# Shaping a minibinder for a fungal HIT domain-containing protein

The surface covered by the binder comprised a helix, a histidine-rich strand and the loops around them. It belonged to a HIT domain-containing protein from Mucoromycotina, and the sequence used may represent just one domain. The binder was a 63-residue miniprotein. All structures and binding effects described here were computed, not measured.

Target sequence: MIDHAEFMHQLPDEYLIDVLPIAKRIASAGEFSQYNVLQNNGKLANQAVPHVHFHVIPKPNQETGLGIRWRAMETTKEDIEVKYKHIMQKL

Starting binder: GEEEIRELQREILRSFGLSDEEIELAFEATERLSRKTGIKRENILFAPVPIGENPTPKVLIVV

The two are predicted to dock like this:
């Protein structure tokens, strides 16, 4: 077990395999009917502590829990293809 | 080690604004959660966090 990784991509896959099963157990035990599972990497993504951790956050009503908003932005087919090819090259 | 992991967990809770007394209460709740779920104590942390105007307790999985 690696004890101190700042970013998720620095962890061996074996440390990540159990996370979603564990999050599922927590949500069930807490009886969260609606919830988010969140993991942030870097300050721009709101990572306050430089260690990998996952949040299981109940959303019991519109005012409590996370407020997620998606800002739609215009893009082009060409730009999407450039980004797609870049990722495929690095895989 | 276990001592370093507990200090990390304290730092996480301090970053949410918890006092030393609140951290101890969170650790007590985490111990009970660990026993109930079988998840290793070092890999889980109960963290009450205010989101919006009403506090929302959440659970962290620390790897």
């Amino acid at each position: 077990m690696i004890d101190h990784a700042e970013f998720m991509h620095q962890l061996p896959d074996e440390y990540l395999i159990d996370v979603l099963p564990i999050a599922k157990r927590i949500a069930s035990a807490g009886e969260f009917s609606q919830y988010n599972v969140l993991q942030n990497n870097g300050k721009l993504a709101n990572q306050a502590v430089p260690h990998v951790h996952f949040h299981v956050i109940p959303k019991p009503n519109q005012e409590t829990g996370l407020g997620i908003r998606w800002r739609a932005m215009e893009t082009t087919k060409e730009d999407i293809e450039v980004k797609y090819k870049h990722i495929m090259q690095k895989l | 080690g276990e001592e370093e992991i507990r200090e990390l967990q304290r730092e996480i809770l301090r970053s949410f604004g918890l006092s030393d007394e609140e951290i101890e209460l969170a650790f007590e709740a985490t111990e009970r959660l660990s026993r109930k779920t079988g998840i290793k104590r070092e890999n889980i942390l109960f963290a009450p966090v205010p989101i919006g105007e009403n506090p929302t307790p959440k659970v962290l999985i620390v790897v």

Each variant was made from the running best, initially the starting binder, and compared with it. Substitutions always refer to the binder, and target residues are identified as such.

## Variant 1

The predicted affinity conferred by E4->K + T37->E + V59->I + V63->D trailed that of the running best. Neither this variant nor the starting binder could be placed reliably on the target, so contacts could not explain the difference. Three of the substitutions altered charge, but their effects could not be separated. The starting binder was retained.

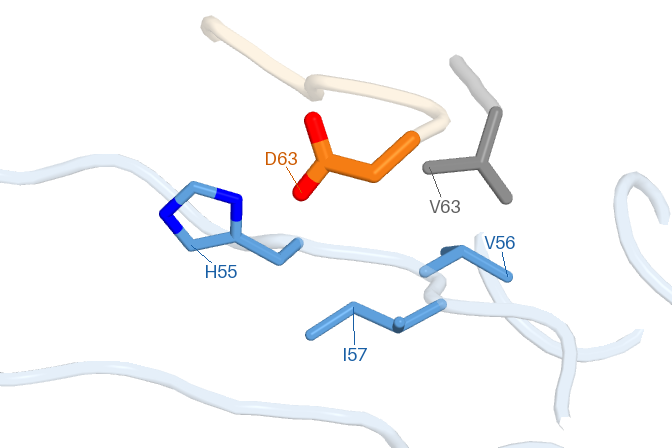
V63->D near target H55, V56 and I57, with the old binder laid onto the new pose; in the close-ups, old side chains are gray, new ones orange and target residues blue. Each close-up shows one of several predicted models, with close polar atoms joined by dashes; the text goes by what most predictions agree on, which may be fewer bonds.

## Variant 2

With K58->I + L60->T, predicted binding went up. A well-defined complex appeared, with the binder's second strand running alongside the target's strand. I58 rested against target H55 and I57, while T60 lay against target H53 and H55 and hydrogen-bonded to the latter.

Isoleucine and threonine both branch at the beta carbon, which suits an extended strand. Isoleucine also replaced a charge with a nonpolar surface, and threonine offered a hydroxyl to histidine, which leucine cannot do. Either change, or both, may have settled the pose. This variant became the running best.

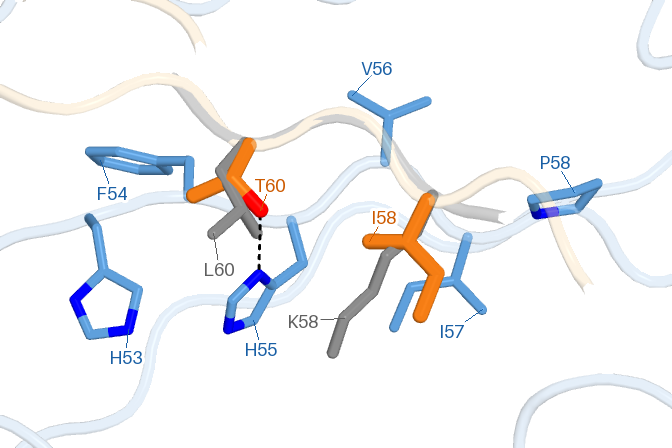
K58->I + L60->T beside the target segment from H53 to P58.

## Variant 3

In a word, the prediction for L18->V was neutral. Neither side chain at this loop position kept in touch with the target. Elsewhere, L8 lost its contact with target V49 and P57 lost its contact with target F32, suggesting that these were not decisive. The substitution was not kept.

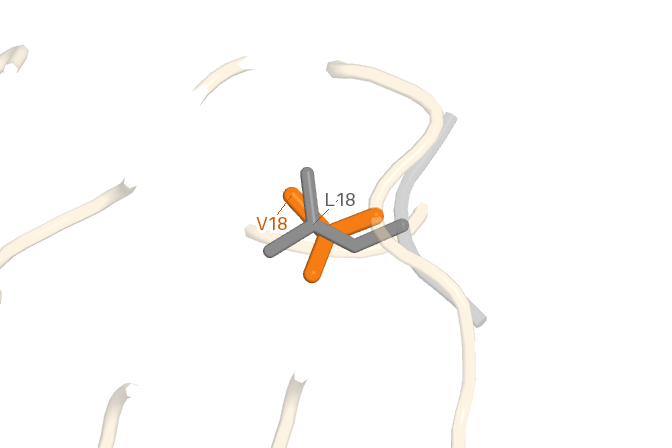
L18->V, with no target residue near enough to be drawn.

## Variant 4

The binder bearing I39->F + I51->V + T56->S + V59->Y was predicted to underperform the running best, and its position on the target became uncertain. Previously, I39 had grazed target I22 and R25, I51 had met target G65, and T56 had rested on target P58 and T64.

V59 had leaned against target I26 while its backbone hydrogen-bonded with that of target V56. Such pairing holds two strands close together, so a bulky tyrosine may have been hard to accommodate, although any of the other changes could have contributed. All four were discarded.

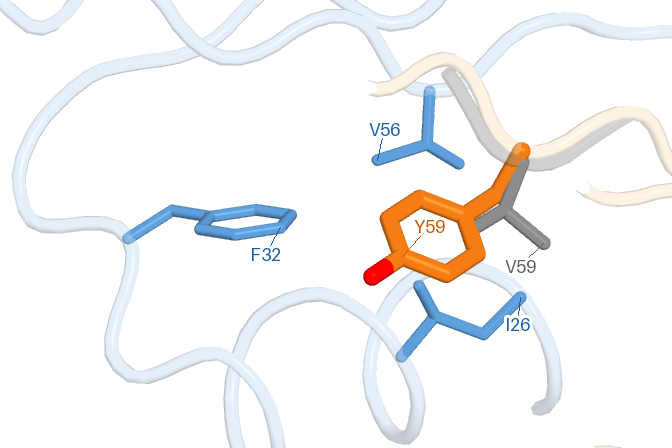
V59->Y with target I26, F32 and V56.

## Variant 5

Introduced into the binder, E11->R + F16->D + I44->L + V62->I left the predicted affinity about the same. In the first helix, R11 made fuller contact with target V49 than glutamate had, whereas D16 kept only a trace of phenylalanine's contact with target H55. Position 44 still just brushed target I26, as position 62 did target H51, V52 and H53.

New contacts joined I39 to target I22, P55 to target T64 and T56 to target P60, while those of L8 with target V49 and P57 with target F32 disappeared. Gains and losses may have cancelled. The running best was unchanged.

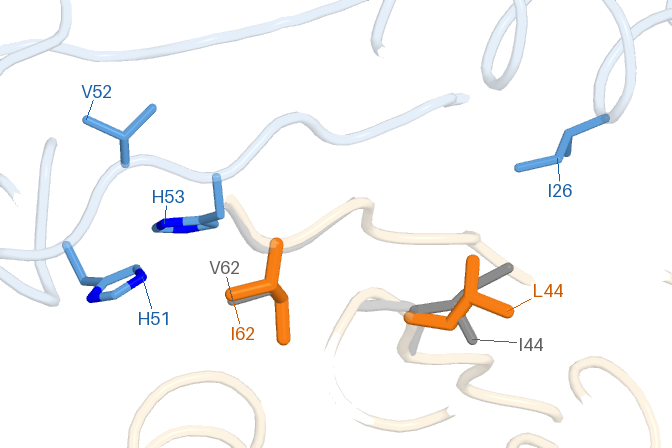
V62->I + I44->L with target I26, H51, V52 and H53.

## Variant 6

Owing to S15->L + T37->Y + I61->F + V63->F, the modelled interaction was severely undermined, and no dependable pose remained. S15 had only skimmed target A48, and T37 had made a backbone hydrogen bond to target R25.

The other two residues had been more deeply involved. I61 had nestled against target I22, A23 and I26, and V63 against target L11, Y15, V52 and F54. Their backbones had paired with target F54 and V52, respectively. Phenylalanine is nonpolar too, but its rings plausibly overfilled this space and pushed the strands apart. The four changes, never tested singly, were dropped.

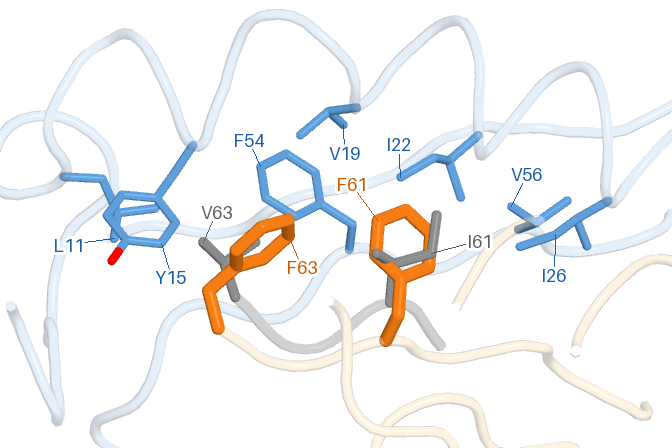
I61->F + V63->F among target L11, Y15, V19, I22, I26, F54 and V56.

## Variant 7

The computed affinity conferred by I12->S fell below that of the running best. From the first helix, I12 had covered target V49 and H53, whereas the small, polar serine made no lasting contact. Nearby, L8 lost target V49 and H51, and F16 lost target H55.

I39 gained contact with target I22, and T56 a hydrogen bond to the backbone of target G65, but these did not compensate. Because this was a lone substitution, it suggested that isoleucine's nonpolar shape helped seat the whole helix against the target. I12 stayed.

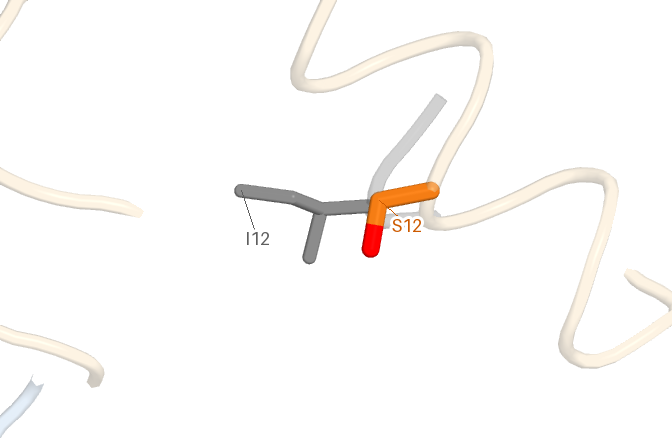
I12->S, with the old binder laid onto the new pose and no target residue within drawing range.

## Variant 8

With I12->Y + P57->A + T60->N + V63->T, predicted binding went down, and the binder no longer had a clear placement. Each substitution altered a contact residue. Tyrosine put a large ring where I12 had met target V49 and H53, and alanine removed the proline ring that had touched target F32 and P58.

Asparagine can hydrogen-bond, but it may not have reproduced the fit of T60 against target H55. Threonine matches valine's shape, yet it brought a hydroxyl to the largely nonpolar surroundings of position 63. The blame could not be apportioned, and none was kept.

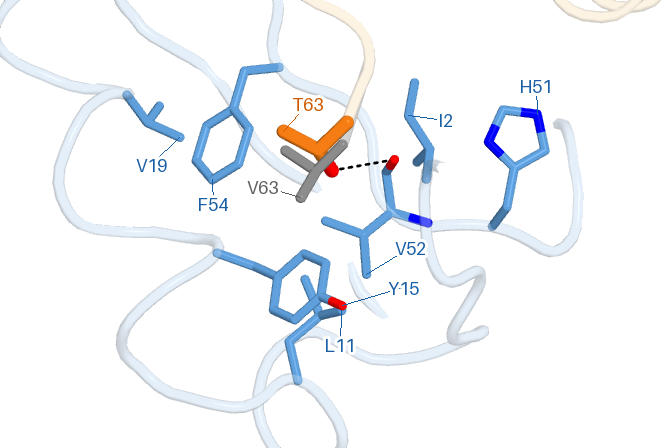
V63->T with target I2, L11, Y15, V19, H51, V52 and F54.

## Variant 9

Summed up briefly, the prediction for G52->N + V59->N was far worse, with no trustworthy pose. G52, in a loop, had only glanced off target E63, while V59 had covered target I26. Asparagine is polar and favors strands less than valine does, so it may have weakened both that contact and the pairing with target V56. Losing a flexible glycine could also have strained the loop. The pair was rejected.

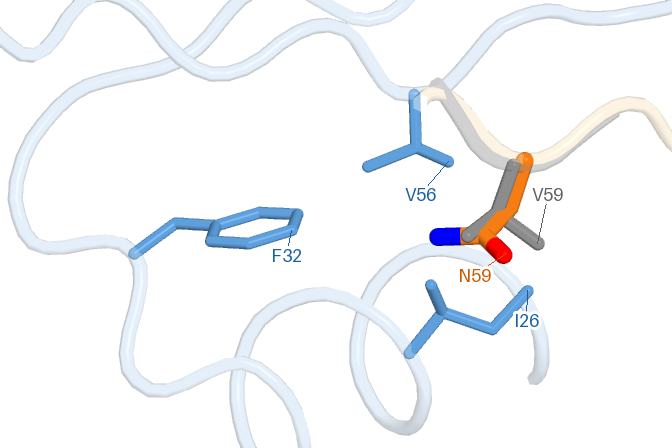
V59->N beside target I26, F32 and V56.

## Variant 10

The binder bearing I39->A + I58->L + T60->R + I61->S was predicted to fall far short of the running best, and its docking became unreliable. Three substitutions removed beta-branched residues from the second strand. Serine gave up the nonpolar bulk that I61 had presented to target I22, A23 and I26, arginine put a long, charged chain where T60 had met target H53 and H55, and leucine reshaped the side chain facing target H55 and I57.

Alanine also shortened position 39, near target I22 and R25. The damage may have been cumulative, and nothing was carried forward.

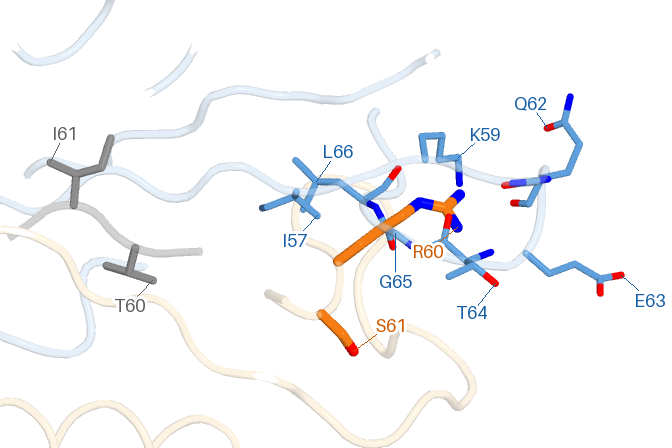
T60->R + I61->S, with the variant laid onto the earlier design's pose, near target I57, K59 and N61 through L66.

## Variant 11

Once introduced, I5->T + I44->F compromised the predicted affinity and left the pose in doubt. I5, in the first helix, had made no consistent target contact, and I44, in the first strand, had only brushed target I26. These sparse contacts did not explain the result, though a disturbance of the binder's own fold was possible. Both isoleucines remained.

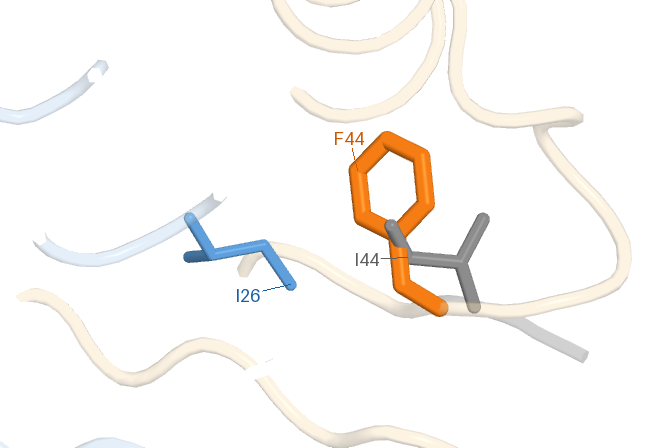
I44->F near target I26.

## Variant 12

Due to I51->Q, the modelled interaction was reinforced. Isoleucine, in the first strand, had simply rested against target G65. Glutamine lay along target T64 and hydrogen-bonded to the backbone of target G65, while I39 gained contact with target I22.

Loops often leave backbone groups exposed, and glutamine has both the reach and the polar tip to engage them. That probably explained its advantage here. This variant became the running best.

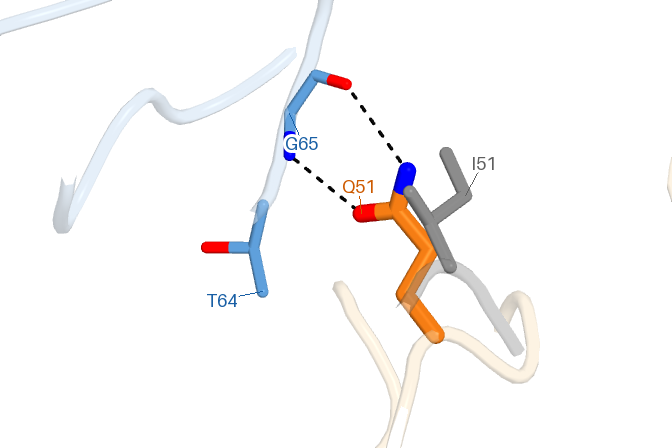
I51->Q beside target T64 and G65.

## Variant 13

The expected affinity conferred by Q51->A trailed that of the running best. Alanine lost both the contact with target T64 and the hydrogen bond to target G65. T56 now touched target T64, but that did not make up the deficit. This supported the inference that glutamine contributed a useful interaction of its own, beyond merely displacing isoleucine. Q51 was retained.

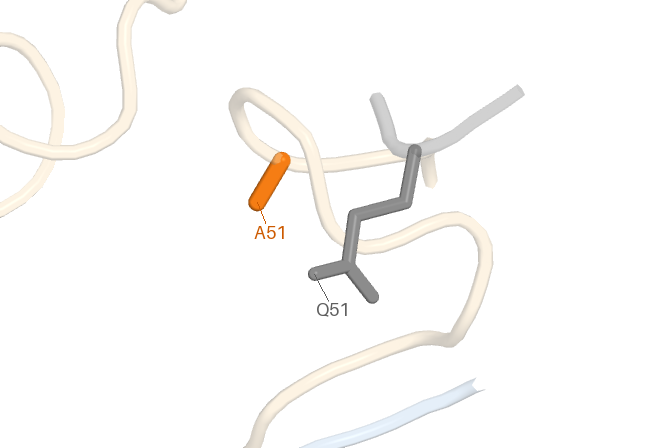
Q51->A, with the old binder laid onto the new pose and no target residue close enough to show.

## Variant 14

With I12->T + S15->L + Q51->S + I58->F, predicted binding dropped steeply, and no convincing pose was found. Threonine offered less nonpolar surface than I12 had to target V49 and H53, and serine was probably too short to replace glutamine's bond to target G65. Phenylalanine may have crowded target H55 and I57, while leucine enlarged a residue that had scarcely reached target A48. No single cause could be identified, and the set was discarded.

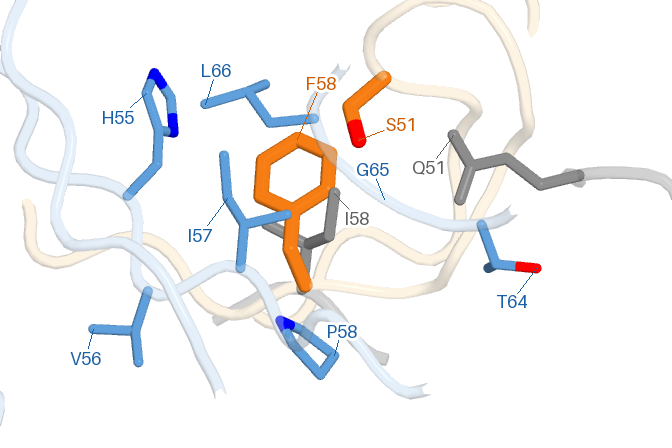
I58->F + Q51->S with target H55 through P58 and T64 through L66.

## Variant 15

In a word, the prediction for E11->A + L13->A + N43->I + T56->I was better. A11 sat against target V49, which glutamate had only grazed, and position 13 stayed clear of the target. I43 came lightly into contact with target I22. I56 exchanged threonine's firmer contact with target P58 for light touches across target I57, P58, P60, T64 and G65.

I39 gained contact with target R25, while T37 no longer nestled against it and L8 lost target V49. Added nonpolar surface and alanine's preference for helices may both have helped, but no substitution could be credited alone. All four entered the running best.

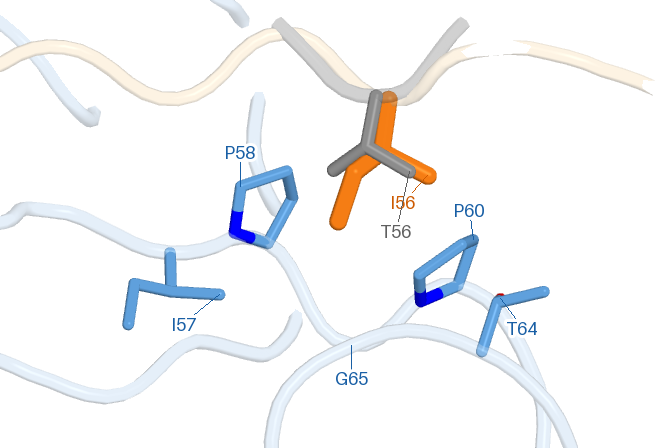
T56->I with target I57, P58, P60, T64 and G65.

## Variant 16

The binder bearing G38->Q was predicted to underperform the running best. Glycine had lightly touched target R25, whereas glutamine held no contact, and I56 settled against target T64. These small shifts explained little. G38 directly followed the second helix, where glycine often adopts backbone angles that other residues resist, so the cost may have been conformational. G38 was kept.

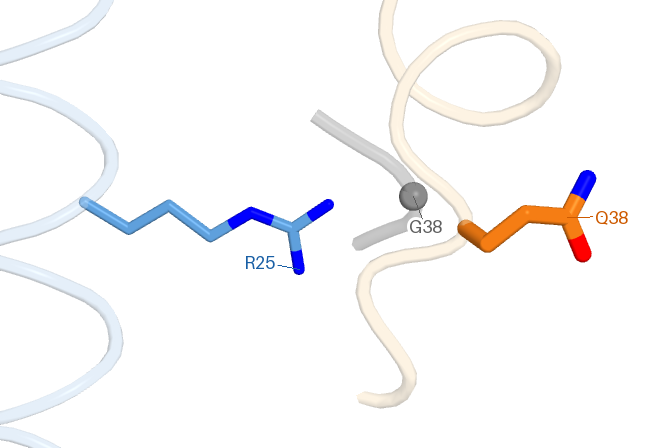
G38->Q near target R25.

## Variant 17

Introduced together, F16->L + K40->P + P50->R + P55->V improved the predicted affinity. L16 preserved phenylalanine's contact with target H55, and positions 40, 50 and 55 had no persistent target contact before or after.

The new contacts arose next to position 55, where N54 hydrogen-bonded to target T64 and I56 lay against that same residue. Removing prolines from the strands and placing one in a loop may have adjusted the backbone favorably, though the individual effects remained unknown. All four were carried forward.

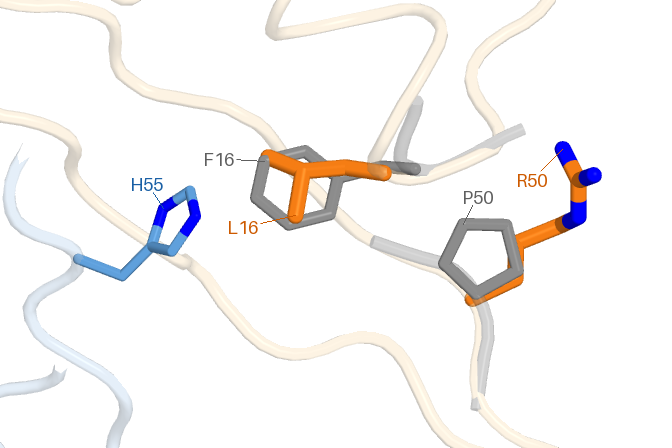
F16->L + P50->R, with target H55.

## The resulting design

Variant 17 was the best design overall. It was predicted to bind far better than the starting binder, and its interface was modelled with confidence.

Final binder: GEEEIRELQRAIARSLGLSDEEIELAFEATERLSRKTGIPREIILFAPVRQGENVIPIVTIVV

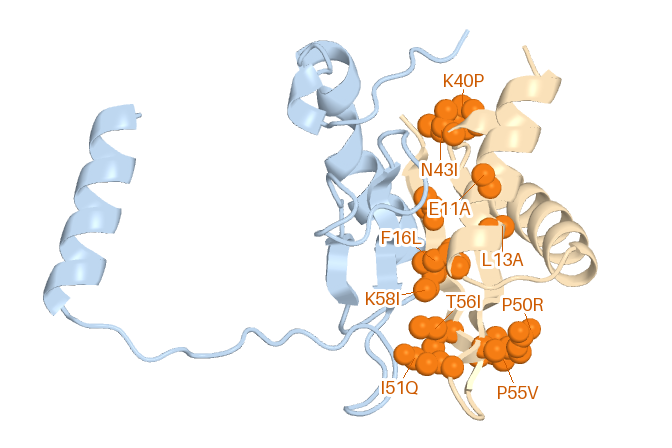
The whole final complex, with the target pale blue, the binder pale orange and side chains that differ from the start shown as orange spheres.

## What the predictions favored

The predictions favored a binder strand paired with the target's strand, with the backbones of V59, I61 and V63 bonded to target V56, F54 and V52. Their compact, nonpolar side chains covered target I22, A23 and I26 on the helix, along with target L11, Y15, V52 and F54. On the strand's other face, I58 met target H55 and I57, and T60 supplied a small hydrogen-bonding side chain for target H55. Variants with aromatic or polar replacements at 59, 61 or 63 all fared worse, although each carried other changes too.

Around this core, the predictions favored isoleucine at 12 against target V49 and H53, glutamine at 51 to reach the backbone of target G65, and glycine at 38. These preferences had the most direct support, since each was tested by a single substitution. In the final model, L8, A11 and L16 extended the first helix's contacts, I39 covered the target's helix, and N54, I56 and P57 engaged the loop beyond the target's strand.

The changes to avoid, by these predictions, were crowding the paired strand or making its nonpolar face polar, shrinking the side chains at 12 or 51, and replacing the glycine that followed the second helix.